The target is a putative TPR domain-containing protein from Campylobacter.

Target sequence: MQKINRLIGENKLDEALDLALDKLDKLNFDFKRFAGEISPEILEILRLISIIYYSKKEIMNSTEILLKTNNLTKQKFKNEPEIYAEIYADINNDLALNFKILKDYASALKFFEISSFVKKNLGADFIGEYAASLSEIAEIYAIKKDYKKACETYEKILEICKRNFNQNQTDWAEFYAQNLFYHSVAMFYNGAEFKNFLNKSIEISKNFKLSTAKQEKFLEFLKVQK

Starting nanobody (VHH), numbered sequentially along the chain: QVQLVETGGGLVQTGGSLRLSCKASGRTFGIRSEGWFRQAPGKERDFVAKIRYIYGYTTYADSVKGRFTISRDNASNMVYLLMNNLKPEDTAVYYCAAEVRPLFERKHPIYEMYWGQGTQVTVSS

The structures and binding effects described here, however plausible, were computed rather than measured.

## Design 1: Lys107Phe

Lys107, in the binder's CDR3, only grazed target Leu97 and was swapped for phenylalanine. Given Lys107Phe, predicted binding to the target dropped.

The complex could not be modelled reliably, so no contacts explained the loss, though a rigid ring may have been hard to fit into this loop. The starting design remained the running best.

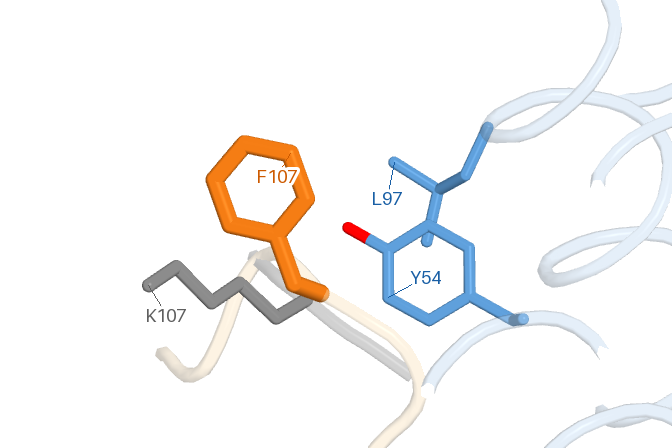
Lys107Phe beside target Tyr54 and Leu97, with the old side chain gray, the new one orange and the target's residues blue. Each close-up shows one of several predicted models, with close polar atoms joined by dashes; only those that persist from model to model count as bonds in the text.

## Design 2: Tyr55Gly

This swap removed a CDR2 ring that lay against target Glu82 and Leu122. The predicted effect of Tyr55Gly on affinity was beneficial.

Gly55 just brushed Glu82, but elsewhere binder Phe29 met target Asp171 and binder Tyr53 gained a hydrogen bond to target Asp125. Less bulk, or glycine's backbone freedom, probably let the loops settle better. This became the running best.

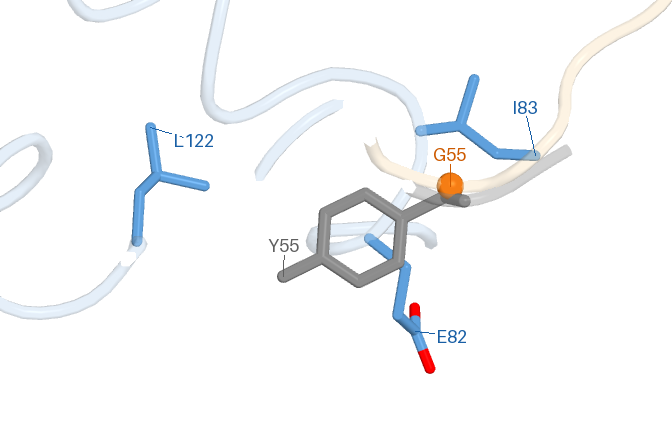
Tyr55Gly with target Glu82, Ile83 and Leu122.

## Design 3: Leu103Val/Phe104Leu/Ile110Phe

Three hydrophobic CDR3 residues changed together. Leu103 had rested on target Asp171, Phe104 on target Gly128, Trp172 and Phe175, and Ile110 on target Asn5, Ile8 and Ile51. After these swaps, the modelled interface was plausibly far less stable.

No trustworthy pose emerged. All three replacements were still hydrophobic, which suggested that shape mattered at one or more of these sites. The swaps were discarded.

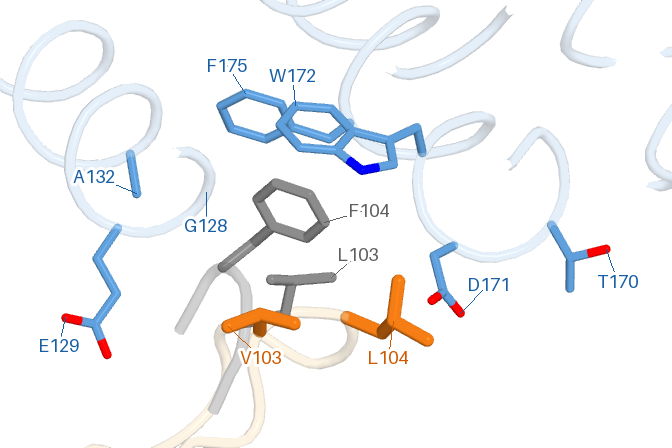
Phe104Leu and Leu103Val, laid onto the earlier design's pose, with target residues including Gly128, Asp171, Trp172 and Phe175.

## Design 4: Gly55Asp/Tyr57Asn/Arg106Ile

In CDR2, Gly55 had skimmed target Glu82, and Tyr57 had leaned on target Pro40 and Ile83. In CDR3, Arg106 had formed salt bridges with target Glu136 and Glu139, despite sitting near target Lys100. After Gly55Asp/Tyr57Asn/Arg106Ile, the predicted affinity was lower.

The pose was too uncertain to interpret. An acid beside Glu82, the missing ring and the lost salt bridges were all possible causes, and the running best stood.

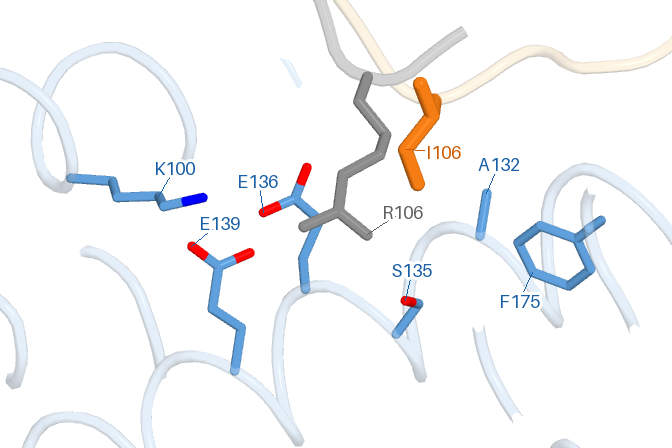
Arg106Ile, laid onto the earlier design's pose, with target residues including Lys100, Glu136 and Glu139.

## Design 5: Tyr111Phe

Tyr111 in CDR3 had made a hydrogen bond to target Asp90, and this swap removed only its hydroxyl. Given Tyr111Phe, predicted binding stayed about level.

Phe111 made a backbone hydrogen bond to target Asn5, while binder Arg101 took up Asp90 in a salt bridge and gave up its bond to the backbone of target Asp125. The hydroxyl seemed dispensable, perhaps because the acid found another partner. The running best kept its tyrosine.

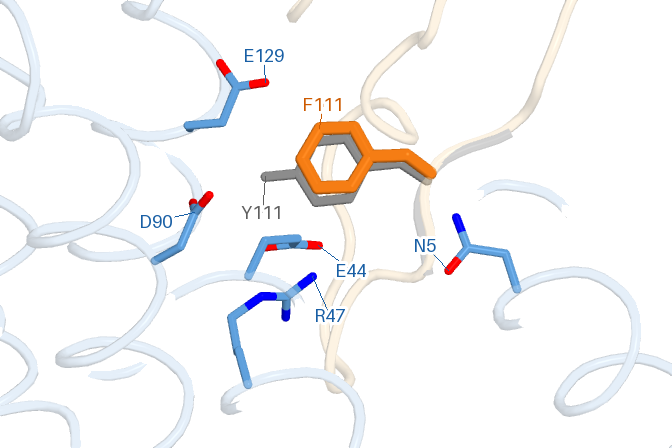
Tyr111Phe with target Asn5, Glu44, Arg47, Asp90 and Glu129.

## Design 6: Arg32Leu

Arg32 in CDR1 had lain against target Glu44 and Glu86 and formed salt bridges with Glu44 and Asp90, close to the target's own Arg47. The predicted effect of Arg32Leu on affinity was strongly detrimental.

The variant could not be placed with confidence. Leucine offered neither charge nor side-chain hydrogen bonds, so it probably left this acidic cluster poorly compensated. Arg32 stayed.

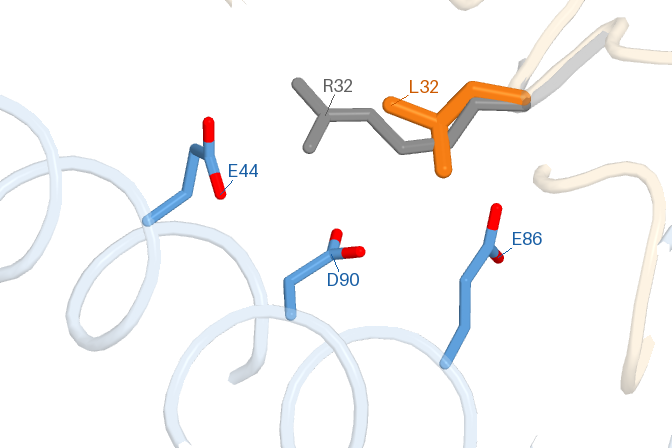
Arg32Leu with target Glu44, Glu86 and Asp90.

## Design 7: Arg52Tyr/Tyr53Asp/Arg101Val

In CDR2, Arg52 had paired with target Glu86, and Tyr53 had touched and hydrogen-bonded target Asp125. Arg101 in CDR3 had bridged target Glu86 and Glu129, bonded to the Asp125 backbone and rested against target Phe126. After the three swaps, the modelled interface was plausibly less stable.

There was no dependable pose. Removing two positive charges and adding a negative one likely suited this acidic surface badly, although no single swap could be blamed. None was kept.

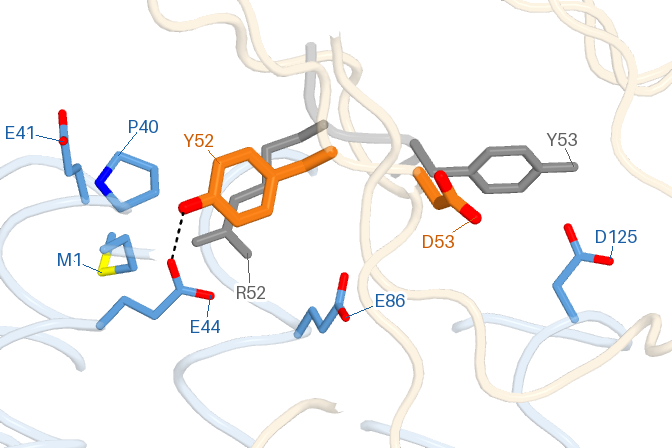
Arg52Tyr and Tyr53Asp with target residues including Pro40, Glu44, Glu86 and Asp125.

## Design 8: Gly30Ala/Tyr53Trp/Phe104Tyr

Gly30 in CDR1 had lightly touched target Asp125, the hydrogen-bond partner of binder Tyr53. Binder Phe104 had sat against target Gly128, Trp172 and Phe175. After Gly30Ala/Tyr53Trp/Phe104Tyr, the computed affinity was lower.

Ala30 made no consistent contact, Trp53 only grazed Asp125, and Tyr104 retained Phe175 alone, although binder Arg27 reached target Asp171. The added hydroxyl may have disturbed the fit against the aromatic patch, but the other swaps could also have contributed. The running best was unchanged.

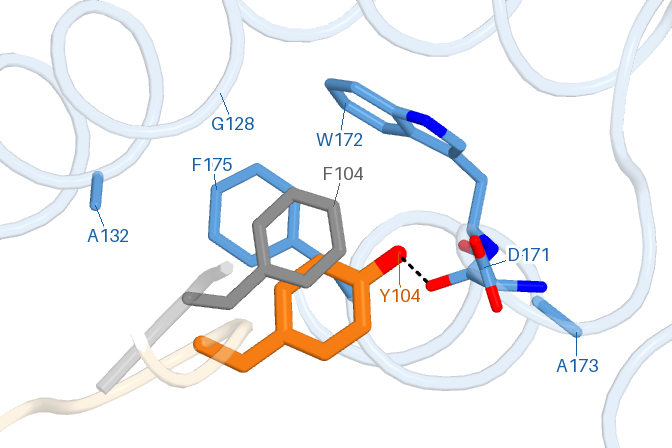
Phe104Tyr with target residues including Gly128, Trp172 and Phe175.

## Design 9: Phe29Val

Phe29 in CDR1 had held its ring against target Asp171. Given Phe29Val, predicted binding to the target rose.

Val29 lay against target Asp125 instead, and binder Arg27 formed a salt bridge with Asp171. Binder Arg32 moved away from target Glu44 and Arg47, gaining a salt bridge to target Glu86 and a hydrogen bond to the Asp125 backbone. The smaller side chain may have let CDR1 match its charges to the target better. Val29 joined Gly55 in the running best.

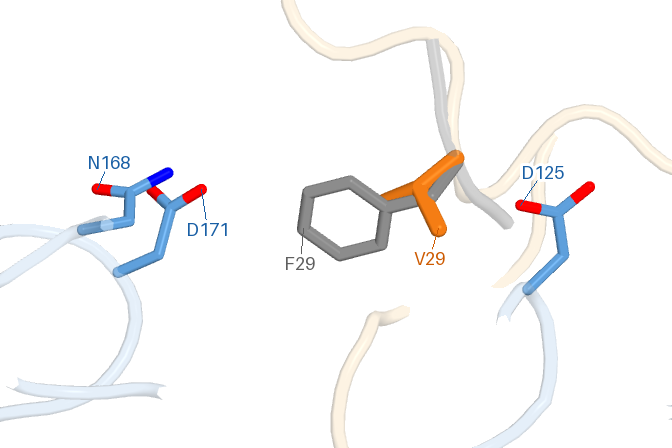
Phe29Val with target Asp125, Asn168 and Asp171.

## Design 10: Val29Gly/Arg52Lys/Tyr53Arg

Binder Val29 had touched target Asp125, binder Tyr53 had hydrogen-bonded the same residue, and binder Arg52 had paired with target Glu86. The predicted effect of Val29Gly/Arg52Lys/Tyr53Arg on affinity was beneficial.

Lys52 bridged both Glu44 and Glu86 of the target, while Gly29 merely brushed Asp125 and Arg53 found no lasting partner. Binder Arg32 paired with target Glu44 and Asp90 again, and binder Arg27 lost its salt bridge. Better charge pairing or the extra positive charge may have helped, but the swaps were not tested separately. All three entered the running best.

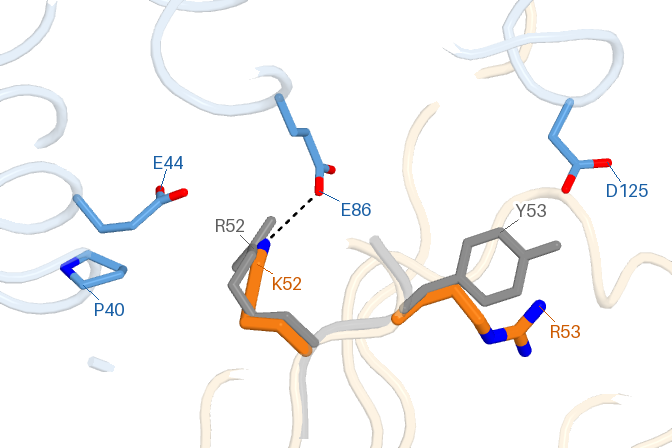
Arg52Lys and Tyr53Arg with target Pro40, Glu44, Glu86 and Asp125.

## Design 11: Lys52Pro/Gly55Ser/Ile110Val

Binder Lys52 had held target Glu44 and Glu86, Gly55 had skimmed target Glu82 and Ile83, and Ile110 had nestled against target Asn5, Ile8 and Ile51. After these swaps, the modelled interface was plausibly much less stable.

Pro52 had no persistent contact, Ser55 touched Ile83, and Val110 kept only Asn5. Binder His108 also lost target Leu97. Lost salt bridges, a constrained CDR2 backbone and thinner hydrophobic packing could each have played a part. The set was dropped.

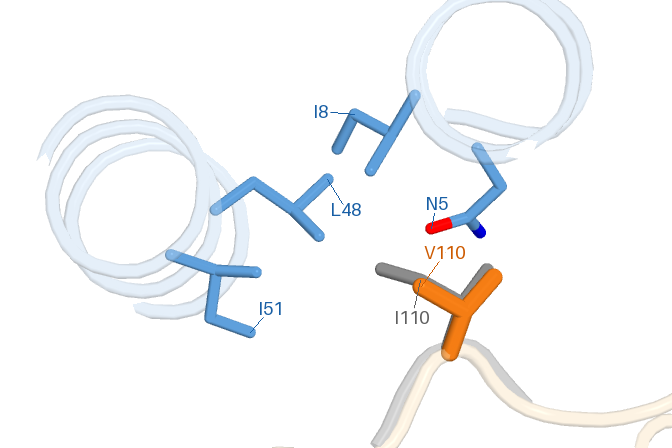
Ile110Val with target Asn5, Ile8, Leu48 and Ile51.

## Design 12: Gly55Arg

Binder Gly55, in faint contact with target Glu82 and Ile83, was swapped for arginine. After Gly55Arg, the predicted affinity was far lower.

Arg55 did form a salt bridge with Glu82. However, binder Arg32 traded its bridges to target Glu44 and Asp90 for Glu129, and binder Arg101 came near the like charge of target Arg47. A side chain here probably disturbed the wider fit by more than a local ion pair could repay. Glycine stayed.

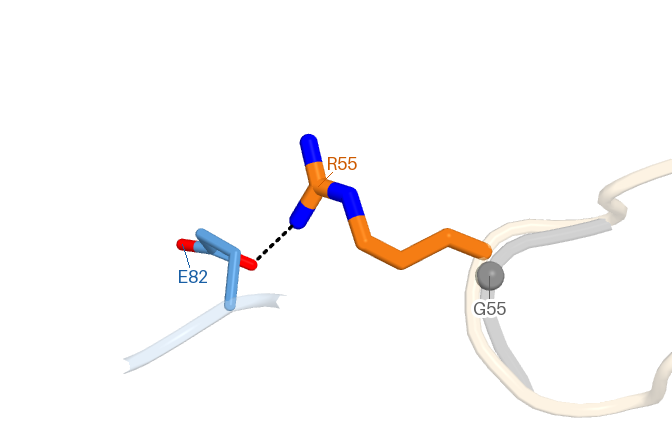
Gly55Arg with target Glu82, the old binder laid onto the new pose.

## Design 13: Tyr57Asn

This swap, earlier part of a group, now came alone. The ring of binder Tyr57 had rested on target Pro40. Given Tyr57Asn, predicted binding dropped sharply.

Asn57 made no regular contact with the target. Binder Lys52 also lost its salt bridge to target Glu86, and binder Tyr111 its hydrogen bond to target Arg47. Aromatic rings stack well on proline, and that contact may have braced CDR2 in a way the short amide could not. Tyr57 was retained.

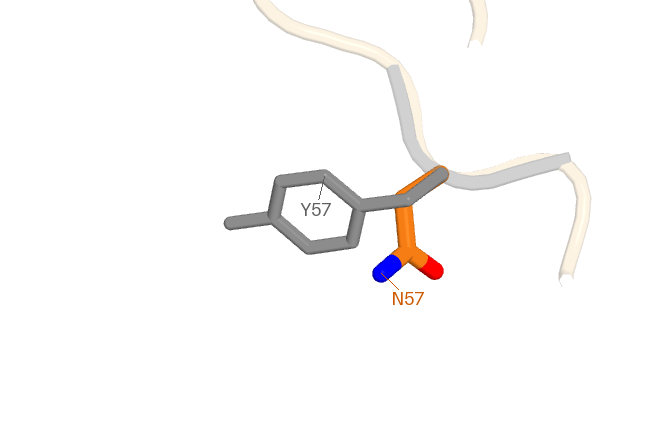
Tyr57Asn, the old binder laid onto the new pose, with no target residue close enough to be drawn.

## Design 14: Arg101Glu

Binder Arg101 had formed salt bridges with target Glu86 and Glu129 and lain along target Phe126. The expected effect of Arg101Glu on affinity was severely detrimental.

Glu101 still touched Glu129, now acid against acid. Binder Arg32 lost its bridge to target Glu44, which binder Lys50 picked up, and binder Glu105 lost its bridge to target Arg47. Repulsion in place of attraction was the likely cause, and the running best kept Arg101.

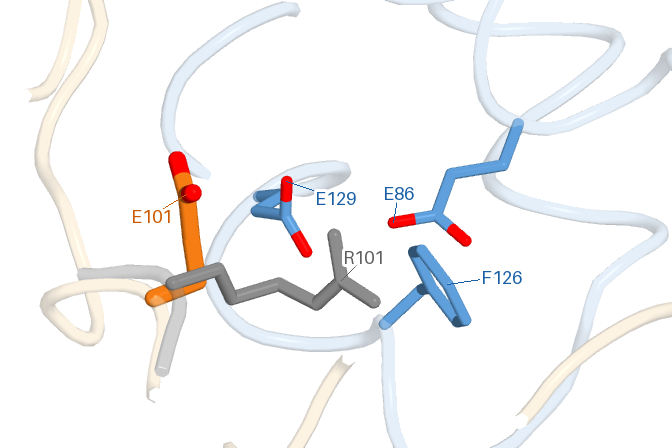
Arg101Glu with target Glu86, Phe126 and Glu129.

## Design 15: Lys107Gly

Binder Lys107, still only grazing target Leu97, lost its side chain altogether. After Lys107Gly, the modelled interface was plausibly more stable.

Gly107 lightly touched target Asn93 and Leu97. Farther off, binder Arg32 left target Glu44, Asp90 and the like-charged Arg47, gaining contact with target Glu86, Phe126 and the Asp125 backbone. The local contacts did not explain the gain, but together with the phenylalanine result it suggested that this loop position preferred little bulk and more flexibility. This became the running best.

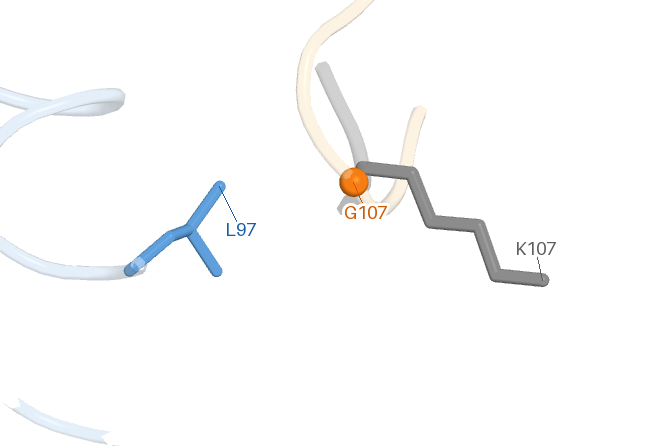
Lys107Gly with target Leu97.

## The resulting binder

Design 15 was the overall best, with predicted binding far better than at the start. It differed from the starting nanobody by Phe29Gly/Arg52Lys/Tyr53Arg/Tyr55Gly/Lys107Gly.

Its sequence: QVQLVETGGGLVQTGGSLRLSCKASGRTGGIRSEGWFRQAPGKERDFVAKIKRIGGYTTYADSVKGRFTISRDNASNMVYLLMNNLKPEDTAVYYCAAEVRPLFERGHPIYEMYWGQGTQVTVSS

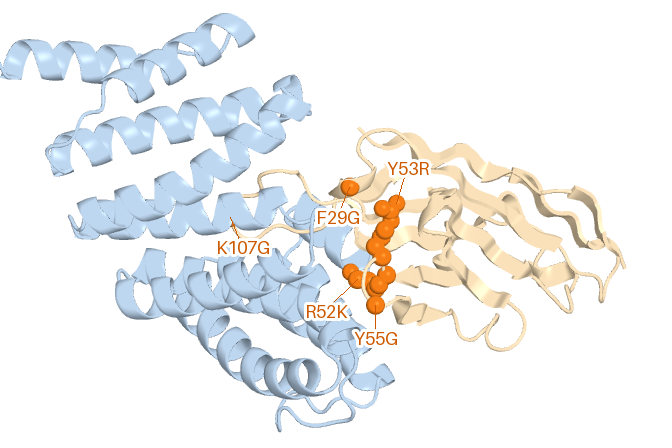
The whole final complex, with the target pale blue, the binder pale orange and the side chains that differ from the start as orange spheres.

## What this target wants

The predictions favored positive side chains at binder positions 32, 52 and 101, facing the target's acidic helices. In the confidently modelled final complex, Arg32 paired with target Glu86 and Glu129, Lys52 with Glu86, and Arg101 with Asp90 and Glu129. Single swaps supported both arginines, whereas the case for position 52 rested on combined swaps.

They also favored well-fitted rings and hydrophobic groups around those charges, most clearly Tyr57 against target Pro40 and Ile83. Leu103 and Phe104 by the target's Trp172 and Phe175 patch, and Ile110 by target Asn5, seemed worth keeping, though they changed only in groups. Binder His108, never swapped, lay against target Ile51, Tyr54, Asp94 and Leu97 and hydrogen-bonded Asn98. Position 111 accepted tyrosine or phenylalanine.

Small residues were favored at binder position 29, and glycine at 55 and 107. The predictions argued against bulk at those sites, even when it added a salt bridge, against neutralizing or reversing the central positive charges, and against trading the ring at 57 for a short polar side chain.